# Side-chain swaps in a minibinder against ribosomal protein uS10

The target was the small ribosomal subunit protein uS10 from Thermotoga sp.

Target sequence: MPGQKIRIKLKAYDHELLDESAKKIVEVAKSTNSKVSGPIPLPTERTLYCVLRSPMKHKDSREHFEKRVHKRLIDIIDPSPKTIDALMRINLPAGVDVEIKL

Starting binder sequence: QHIDPDDPQAGLRFATRGIRRFRGDPQARGLFQRDRRRLRGLIAELDRAEAAGDEVAFQAVRWTIRLRNMLMQVAWTAFEIERRDQ

Backbone model:
Amino acid sequence: MPGQKIRIKLKAYDHELLDESAKKIVEVAKSTNSKVSGPIPLPTERTLYCVLRSPMKHKDSREHFEKRVHKRLIDIIDPSPKTIDALMRINLPAGVDVEIKL
Amino acid sequence: QHIDPDDPQAGLRFATRGIRRFRGDPQARGLFQRDRRRLRGLIAELDRAEAAGDEVAFQAVRWTIRLRNMLMQVAWTAFEIERRDQ
């Protein structure tokens, strides 16, 4: 058996898009009989920034917003060549950032 | 085998090496042949986006090329391990 582990880190501002993408990857790995660990939520990155108020606004508008980067980790253990081929066919939507480590 | 995922030409050379390395394995050879064709198309798209000054399209295509290069390295390792374990 191969001793390879693929670590896939997904990042997105849209947590629903992120979870859908993570589900896709897990389903592909399982359907090709590879062992999968995850998706594991990693700590959310938070960035606070200020948005200048519009001169035309007279209401209670927020002067700052929180930007959150949601993250998921998926490990695929000993992926078969069939699993790799299937992963290479997946189209992930724009807005999901993918990092792969071996 | 290791390649710079940000170098599209390195990706083409890697795919060609994969075709030769795994020439006795139709599944592996087919994967590298398919991705070499895909990379050629992506490089053409990259060149068109650059010529048009379309930064959004350029970065999207560059990201896609990077992903293909990384996935080919994973594929190489998986096929190489399988060859050793047969």

Every structure and binding outcome described here was computed rather than measured.

## L31Y

The first step, L31Y in the binder's second helix, was predicted to destabilize the complex. It exchanged leucine for a larger aromatic side chain with a hydroxyl at its tip. Neither design could be placed reliably on the target, so no contacts explained the loss. The starting design remained the parent, the best design so far, on which each new swap was made.

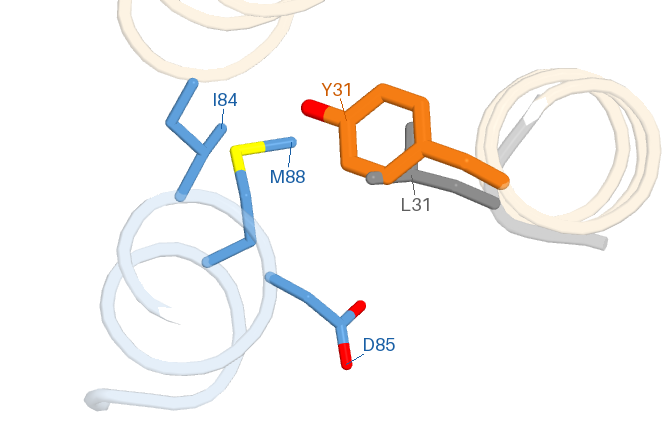
The binder's L31Y swap, with the old side chain in gray, the new one in orange, and target residues I84, D85 and M88 in blue. These views use one predicted model apiece and draw its polar contacts as dashes; the text follows the consensus of the predictions, so the two can differ.

## R34E

One turn along the same helix, R34E was inferior by the score. This swap turned a positive charge into a negative one, but without a trustworthy pose, the cost could not be traced to a partner on the target.

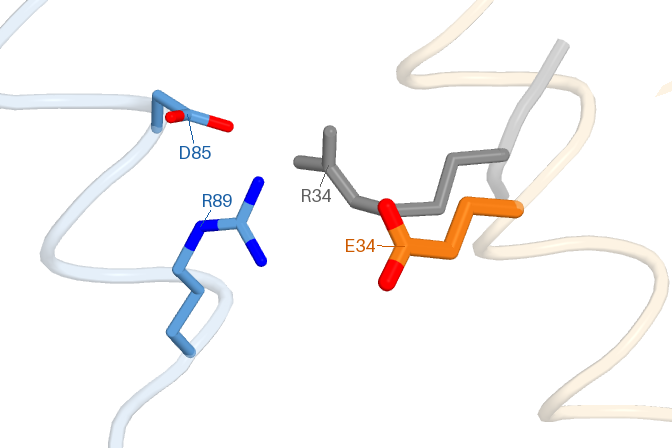
The binder's R34E swap, shown with target residues D85 and R89.

## L71V

Moving to the binder's third helix, L71V was predicted to destabilize the complex. Valine kept the position hydrophobic while being one carbon shorter and branching closer to the backbone. The binder's placement was uncertain before and after, which left the reason open.

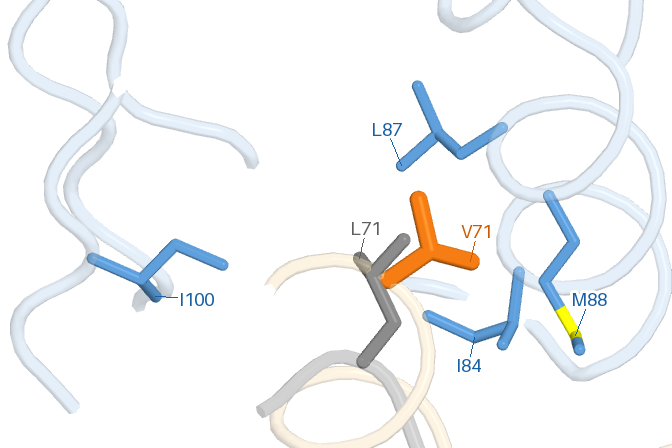
L71V on the binder, with target residues I84, L87, M88 and I100.

## M72Y

Next door, M72Y came out about level with the parent. A flexible methionine became a rigid aromatic ring, yet the binder still had no well-defined position on the target. The swap was not kept.

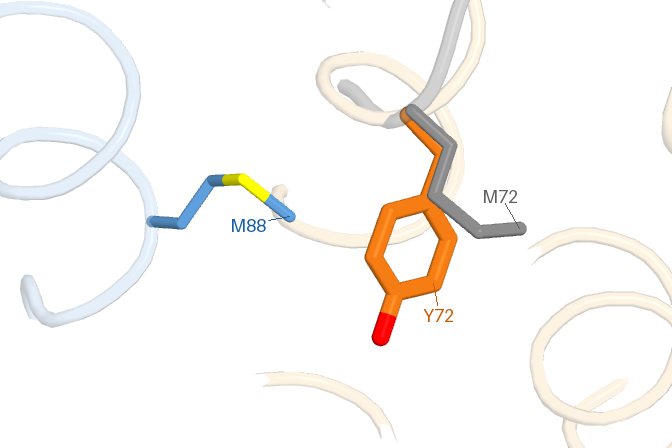
The binder's M72Y swap alongside target M88.

## E82R

Near the end of the third helix, E82R gave a design that was inferior by the score. This charge reversal ran from negative to positive. Neither version docked convincingly enough to show why glutamate was preferred.

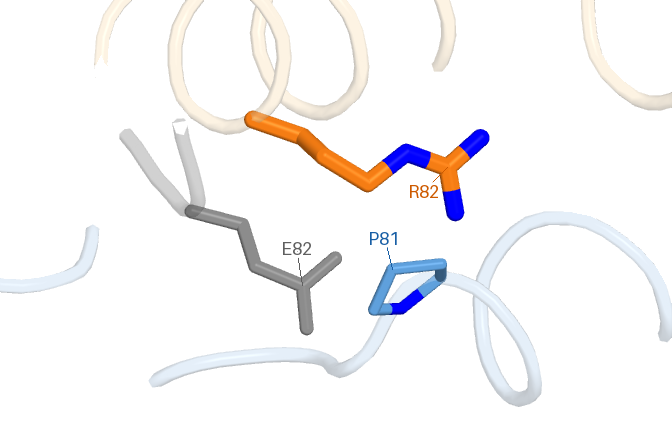
E82R on the binder, drawn with target P81.

## Q27V

Back in the second helix, the prediction for Q27V was a less stable complex. Valine removed a polar amide and is generally less comfortable in a helix than glutamine. Either could have mattered, but there was no dependable interface to check.

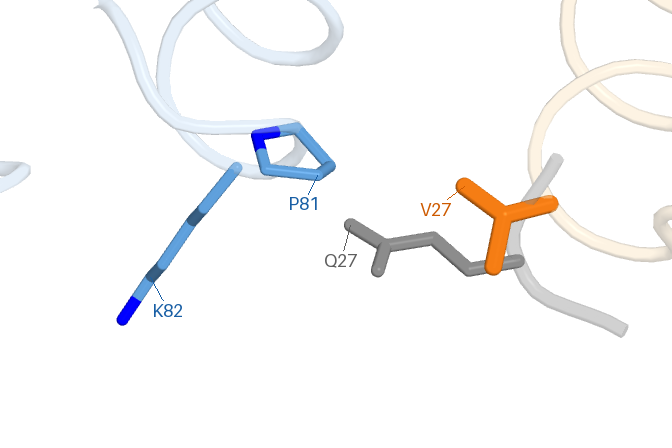
The binder's Q27V swap, with P81 and K82 of the target.

## W63L

The W63L swap, in the third helix, was inferior by the score. It traded a bulky indole for a smaller, purely hydrophobic side chain. The pose stayed unresolved, and simply trimming this residue appeared to offer nothing.

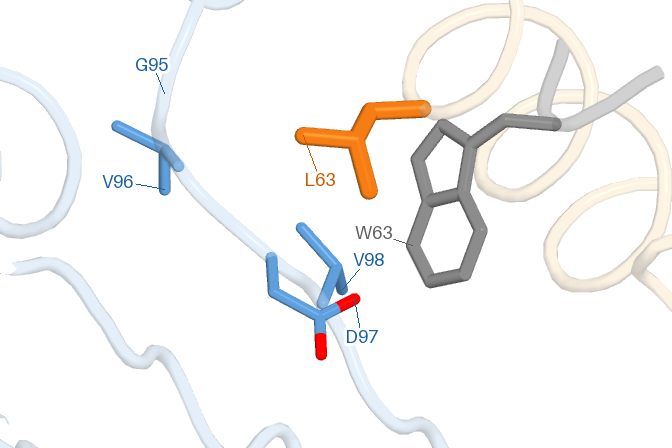
W63L on the binder, with target residues G95, V96, D97 and V98.

## R68L

Further along that helix, R68L was predicted to destabilize the complex. Leucine gave up the charge and hydrogen-bonding ability of arginine, although neither model was reliable enough to say what those had contributed.

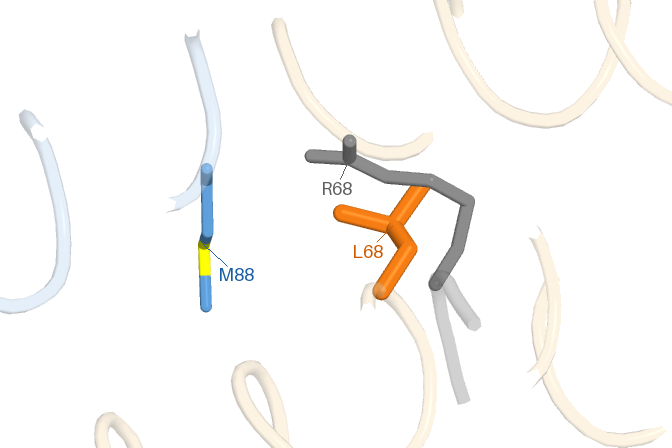
The binder's R68L swap, shown with target M88.

## L31V

Returning to the second helix, L31V left the score essentially unchanged. A smaller aliphatic residue seemed better tolerated here than tyrosine had been, but the docking was still uncertain. The parent kept its leucine.

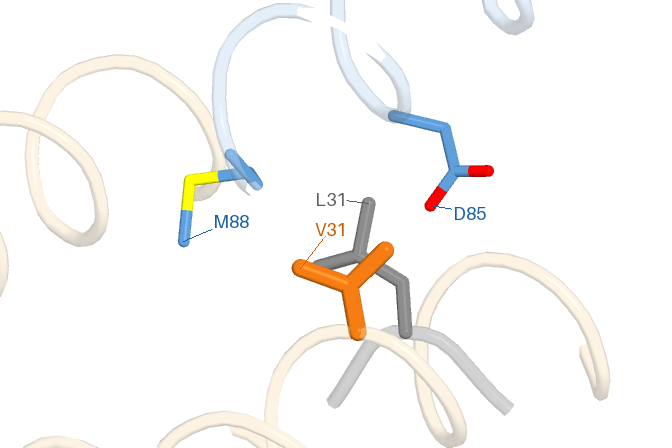
L31V on the binder, with target residues D85 and M88.

## R34S

With R34S, also in the second helix, the design was inferior by the score. Both removing and reversing the positive charge had now carried a cost. That suggested a use for arginine's charge or reach, though no credible pose was available to confirm it.

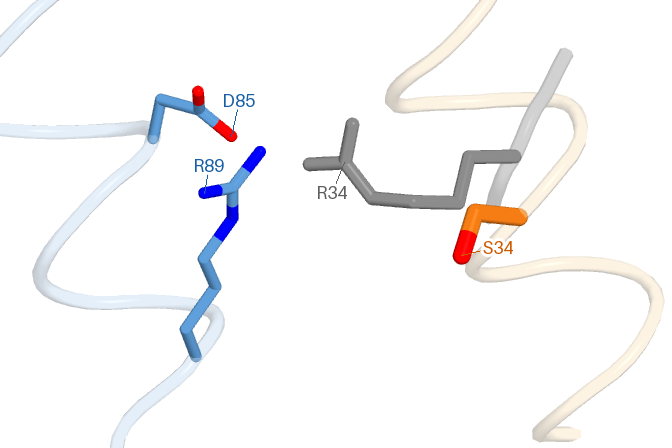
The binder's R34S swap, drawn with D85 and R89 of the target.

## W63N

In the third helix, W63N was predicted to stabilize the complex, and it became the new parent. Where the tryptophan design had lacked a reliable pose, this one settled into a defined position. Binder N63 rested against target L92 and formed hydrogen bonds to the backbone of target A94 and V96, all in a loop.

A loop can leave backbone groups free to take a partner, and asparagine's small amide can both donate and accept hydrogen bonds. Since leucine, of similar size, had been inferior here, the gain probably depended on that polar chemistry more than on the loss of bulk.

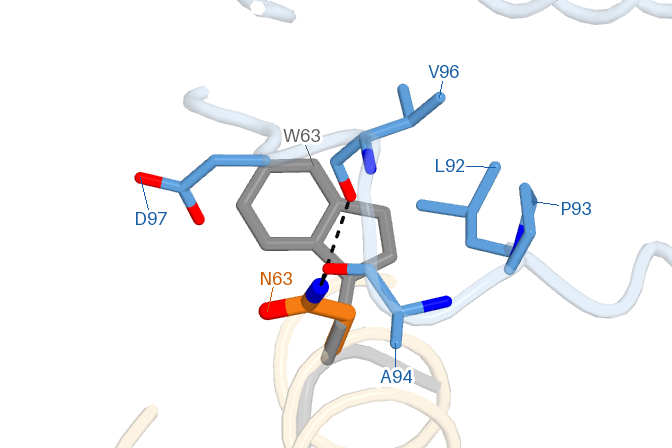
W63N, with the old binder laid onto the new pose and target residues L92, P93, A94, V96 and D97 shown.

## L71I

On the parent carrying N63, the third-helix swap L71I was far superior by the score and was carried forward. Leucine had touched target L87, M88 and I100, whereas isoleucine touched only L87. Elsewhere, binder L31 shifted from target M88 to I84, binder N63 gained contact with target D97, and binder R66 reached target I100. Binder R68 lost both its packing and its backbone hydrogen bond with target M88.

So a residue with fewer contacts of its own gave a much better prediction. Perhaps isoleucine's shape let the surrounding helix sit more favorably. Valine branches in the same way and had been inferior, albeit on the starting design, so length may have mattered too.

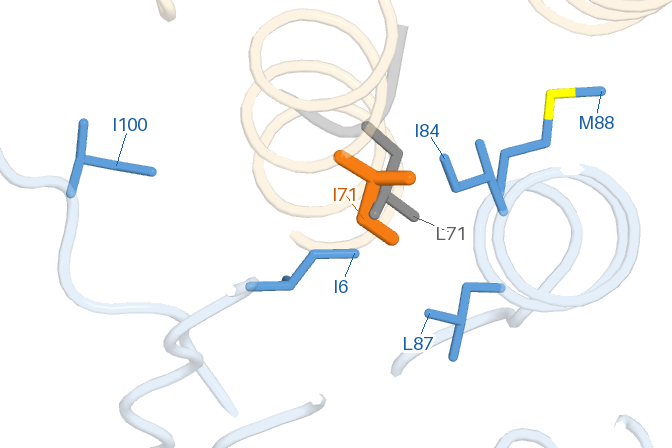
The binder's L71I swap, with target residues I6, I84, L87, M88 and I100.

## M72F

At the adjacent position, M72F made no appreciable difference to predicted stability and was set aside. Phenylalanine lay against target M88, just as methionine had. Binder M70 gained contacts with target E99 and I100, and binder R34 no longer sat close to the like charge of target R89. Meanwhile, binder L31 moved from target I84 to M88, and binder N63 lost target D97.

These changes may have offset one another. Together with the neutral tyrosine result, they suggested that position 72 accepted several large side chains about equally.

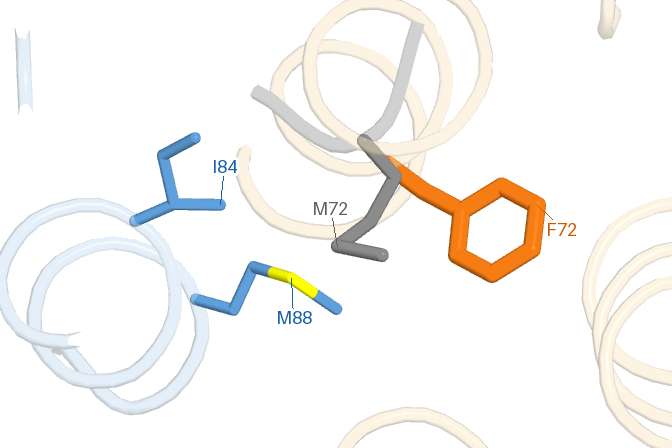
M72F on the binder, shown with target I84 and M88.

## T64M

The T64M swap, in the third helix, was predicted to destabilize the complex severely. Threonine had packed against target N91 and made a hydrogen bond to the backbone of target L92. Methionine kept the packing but lost the bond.

The neighbors were disturbed as well. Binder A60 lost target P93, and binder N63 lost both its contact with target L92 and a hydrogen bond to the target's P93 backbone. New contacts from binder L31 and M70 did not compensate. Most likely, a long side chain without a hydroxyl spoiled the close fit against this loop, and the parent retained T64.

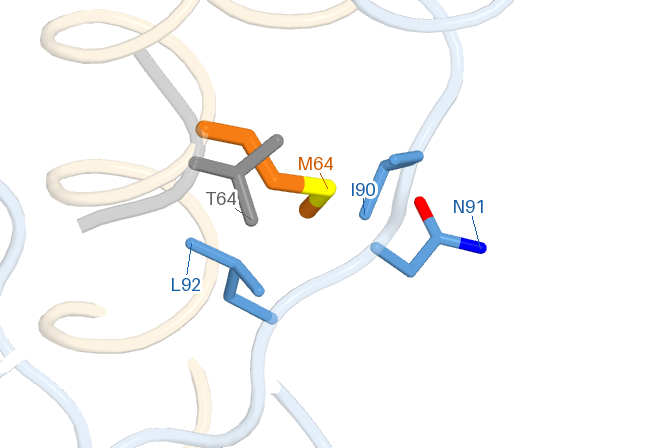
The binder's T64M swap, with target residues I90, N91 and L92.

## A78M

Toward the far end of the third helix, A78M was inferior by the score. Alanine had nestled against M1 and Q4 at the target's N terminus, while methionine met target S80 and P81 instead. Binder L31 and R68 regained contact with target M88, but binder N63, R66 and L67 lost their packing against target D97, I100 and I8, respectively. The added bulk may have nudged the helix enough to loosen contacts several turns away.

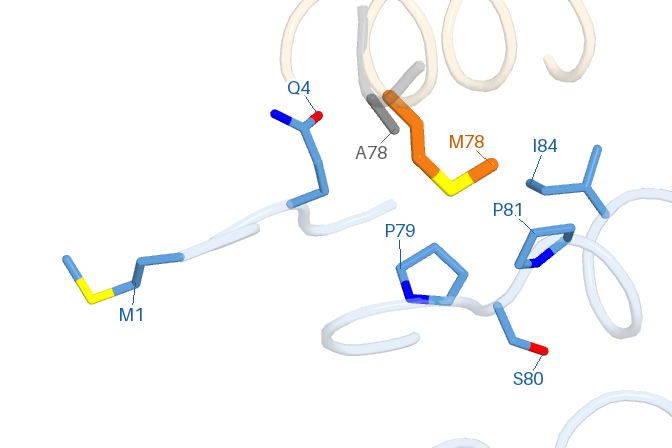
A78M on the binder, with target residues M1, Q4, P79, S80, P81 and I84.

## A78N

At the same site, A78N was predicted to make the complex less stable. Asparagine kept alanine's contact with target Q4 but exchanged target M1 for P2. Binder I81 picked up target Q4, while binder F79 lost target M1 and binder N63 lost target D97. With both a hydrophobic and a polar replacement falling short, alanine's small size looked like the useful property, and it stayed.

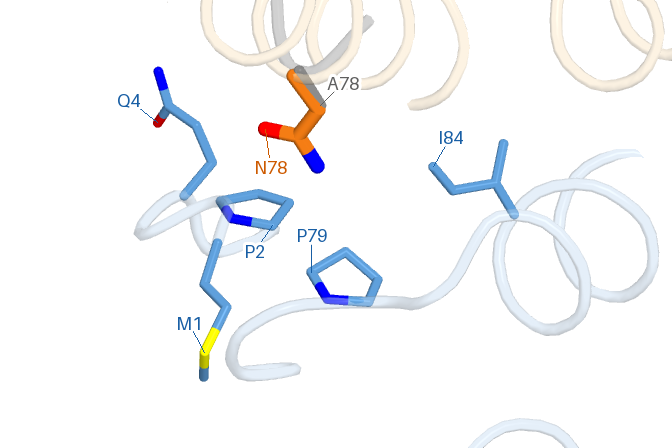
The binder's A78N swap, with target residues M1, P2, Q4, P79 and I84.

## R66W

In the middle of the third helix, R66W proved inferior by the score. Arginine had formed a salt bridge with target D97, hydrogen-bonded to the backbone of target V98, and leaned on target I100. Tryptophan preserved only the I100 contact. Binder N63 switched from packing against target D97 to hydrogen-bonding with it, but this apparently could not replace arginine's polar interactions. The parent was unchanged.

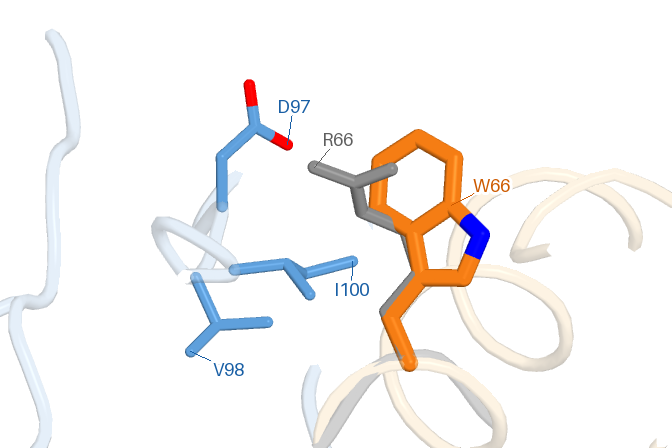
R66W on the binder, drawn with target D97, V98 and I100.

## V74D

Two turns along, V74D was predicted to stabilize the complex and joined N63 and I71 in the parent. Valine had packed against target I6. Aspartate held that contact and added a hydrogen bond to the backbone of target R7, in the same strand. Further away, binder R62 gained a salt bridge with target D97, binder P5 met target I100, and binder N63 packed against target V96.

A short carboxylate can accept a hydrogen bond from an exposed backbone amide. That extra attachment plausibly helped, although its share could not be separated from the more distant gains.

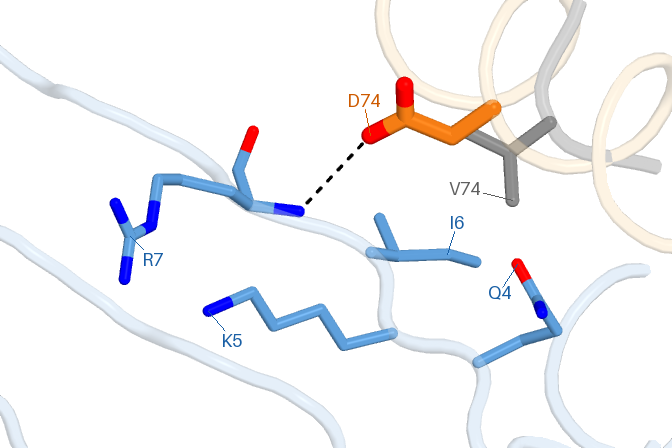
The binder's V74D swap, with target residues Q4, K5, I6 and R7.

## I71L

With D74 in place, I71L restored the original leucine in the third helix and was far inferior by the score. In this parent, isoleucine touched target I6 and L87. Leucine kept both and added target M88, while binder R34, T77 and I81 gained packing against target D85, P2 and M1, respectively.

The losses lay along the target loop, where A94 lost binder A60, V96 lost its packing with binder N63, and D97 lost its salt bridge with binder R62. This supported the inference that the shape of residue 71 mattered through how it seated the helix. Isoleucine was retained.

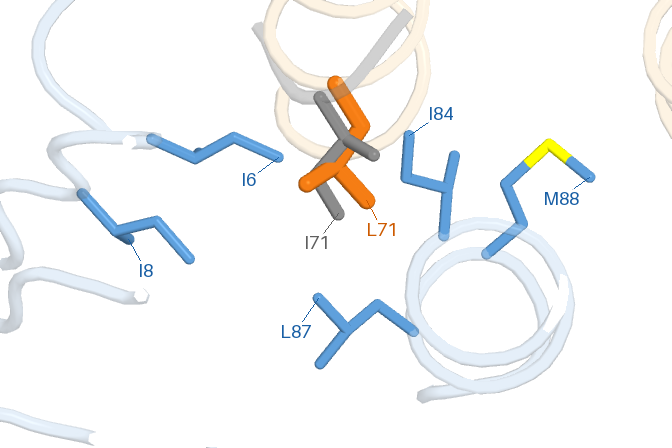
I71L on the binder, with target residues I6, I8, I84, L87 and M88.

## W63N, L71I and V74D together

The best design overall combined W63N, L71I and V74D. It was far superior to the starting design by the score, and its interface was predicted with confidence.

Final binder sequence: QHIDPDDPQAGLRFATRGIRRFRGDPQARGLFQRDRRRLRGLIAELDRAEAAGDEVAFQAVRNTIRLRNMIMQDAWTAFEIERRDQ

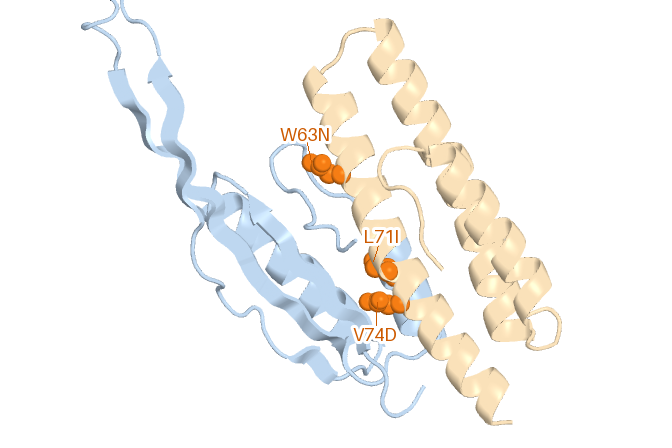
The whole final complex, with the target in pale blue, the binder in pale orange, and the side chains changed by W63N, L71I and V74D as orange spheres.

## What the predictions favored against uS10

The binder's third helix carried most of the modelled interface, and the predictions favored short polar side chains where it met exposed target backbone. Binder N63 and T64 bonded to the target loop between L92 and V96, while binder D74 bonded to the target strand at R7. Binder R62 and R66 supplied positive charge opposite target D97.

Between the polar sites, the models favored well-fitted hydrophobic residues, especially isoleucine at binder position 71 against target I6 and L87. Binder L67, which was never varied, lay against target I8, I90, L92 and V98. Binder position 78 did best as a small alanine beside the target's N terminus, whereas position 72 tolerated aromatic rings. From the second helix, binder L31 covered target P81, I84, D85 and M88, and the unvaried binder R38 hydrogen-bonded to target M88, R89 and N91. Binder R34 paired with target D85, which may explain the earlier preference for arginine.

The predictions argued against large hydrophobic residues at binder positions 63 and 64, extra bulk at 31 or 78, leucine or valine at 71, and the loss of arginine at 34 or 66. Extra contacts at a single residue were a poor guide, and the favored designs were those that kept the helix closely engaged with the target loop.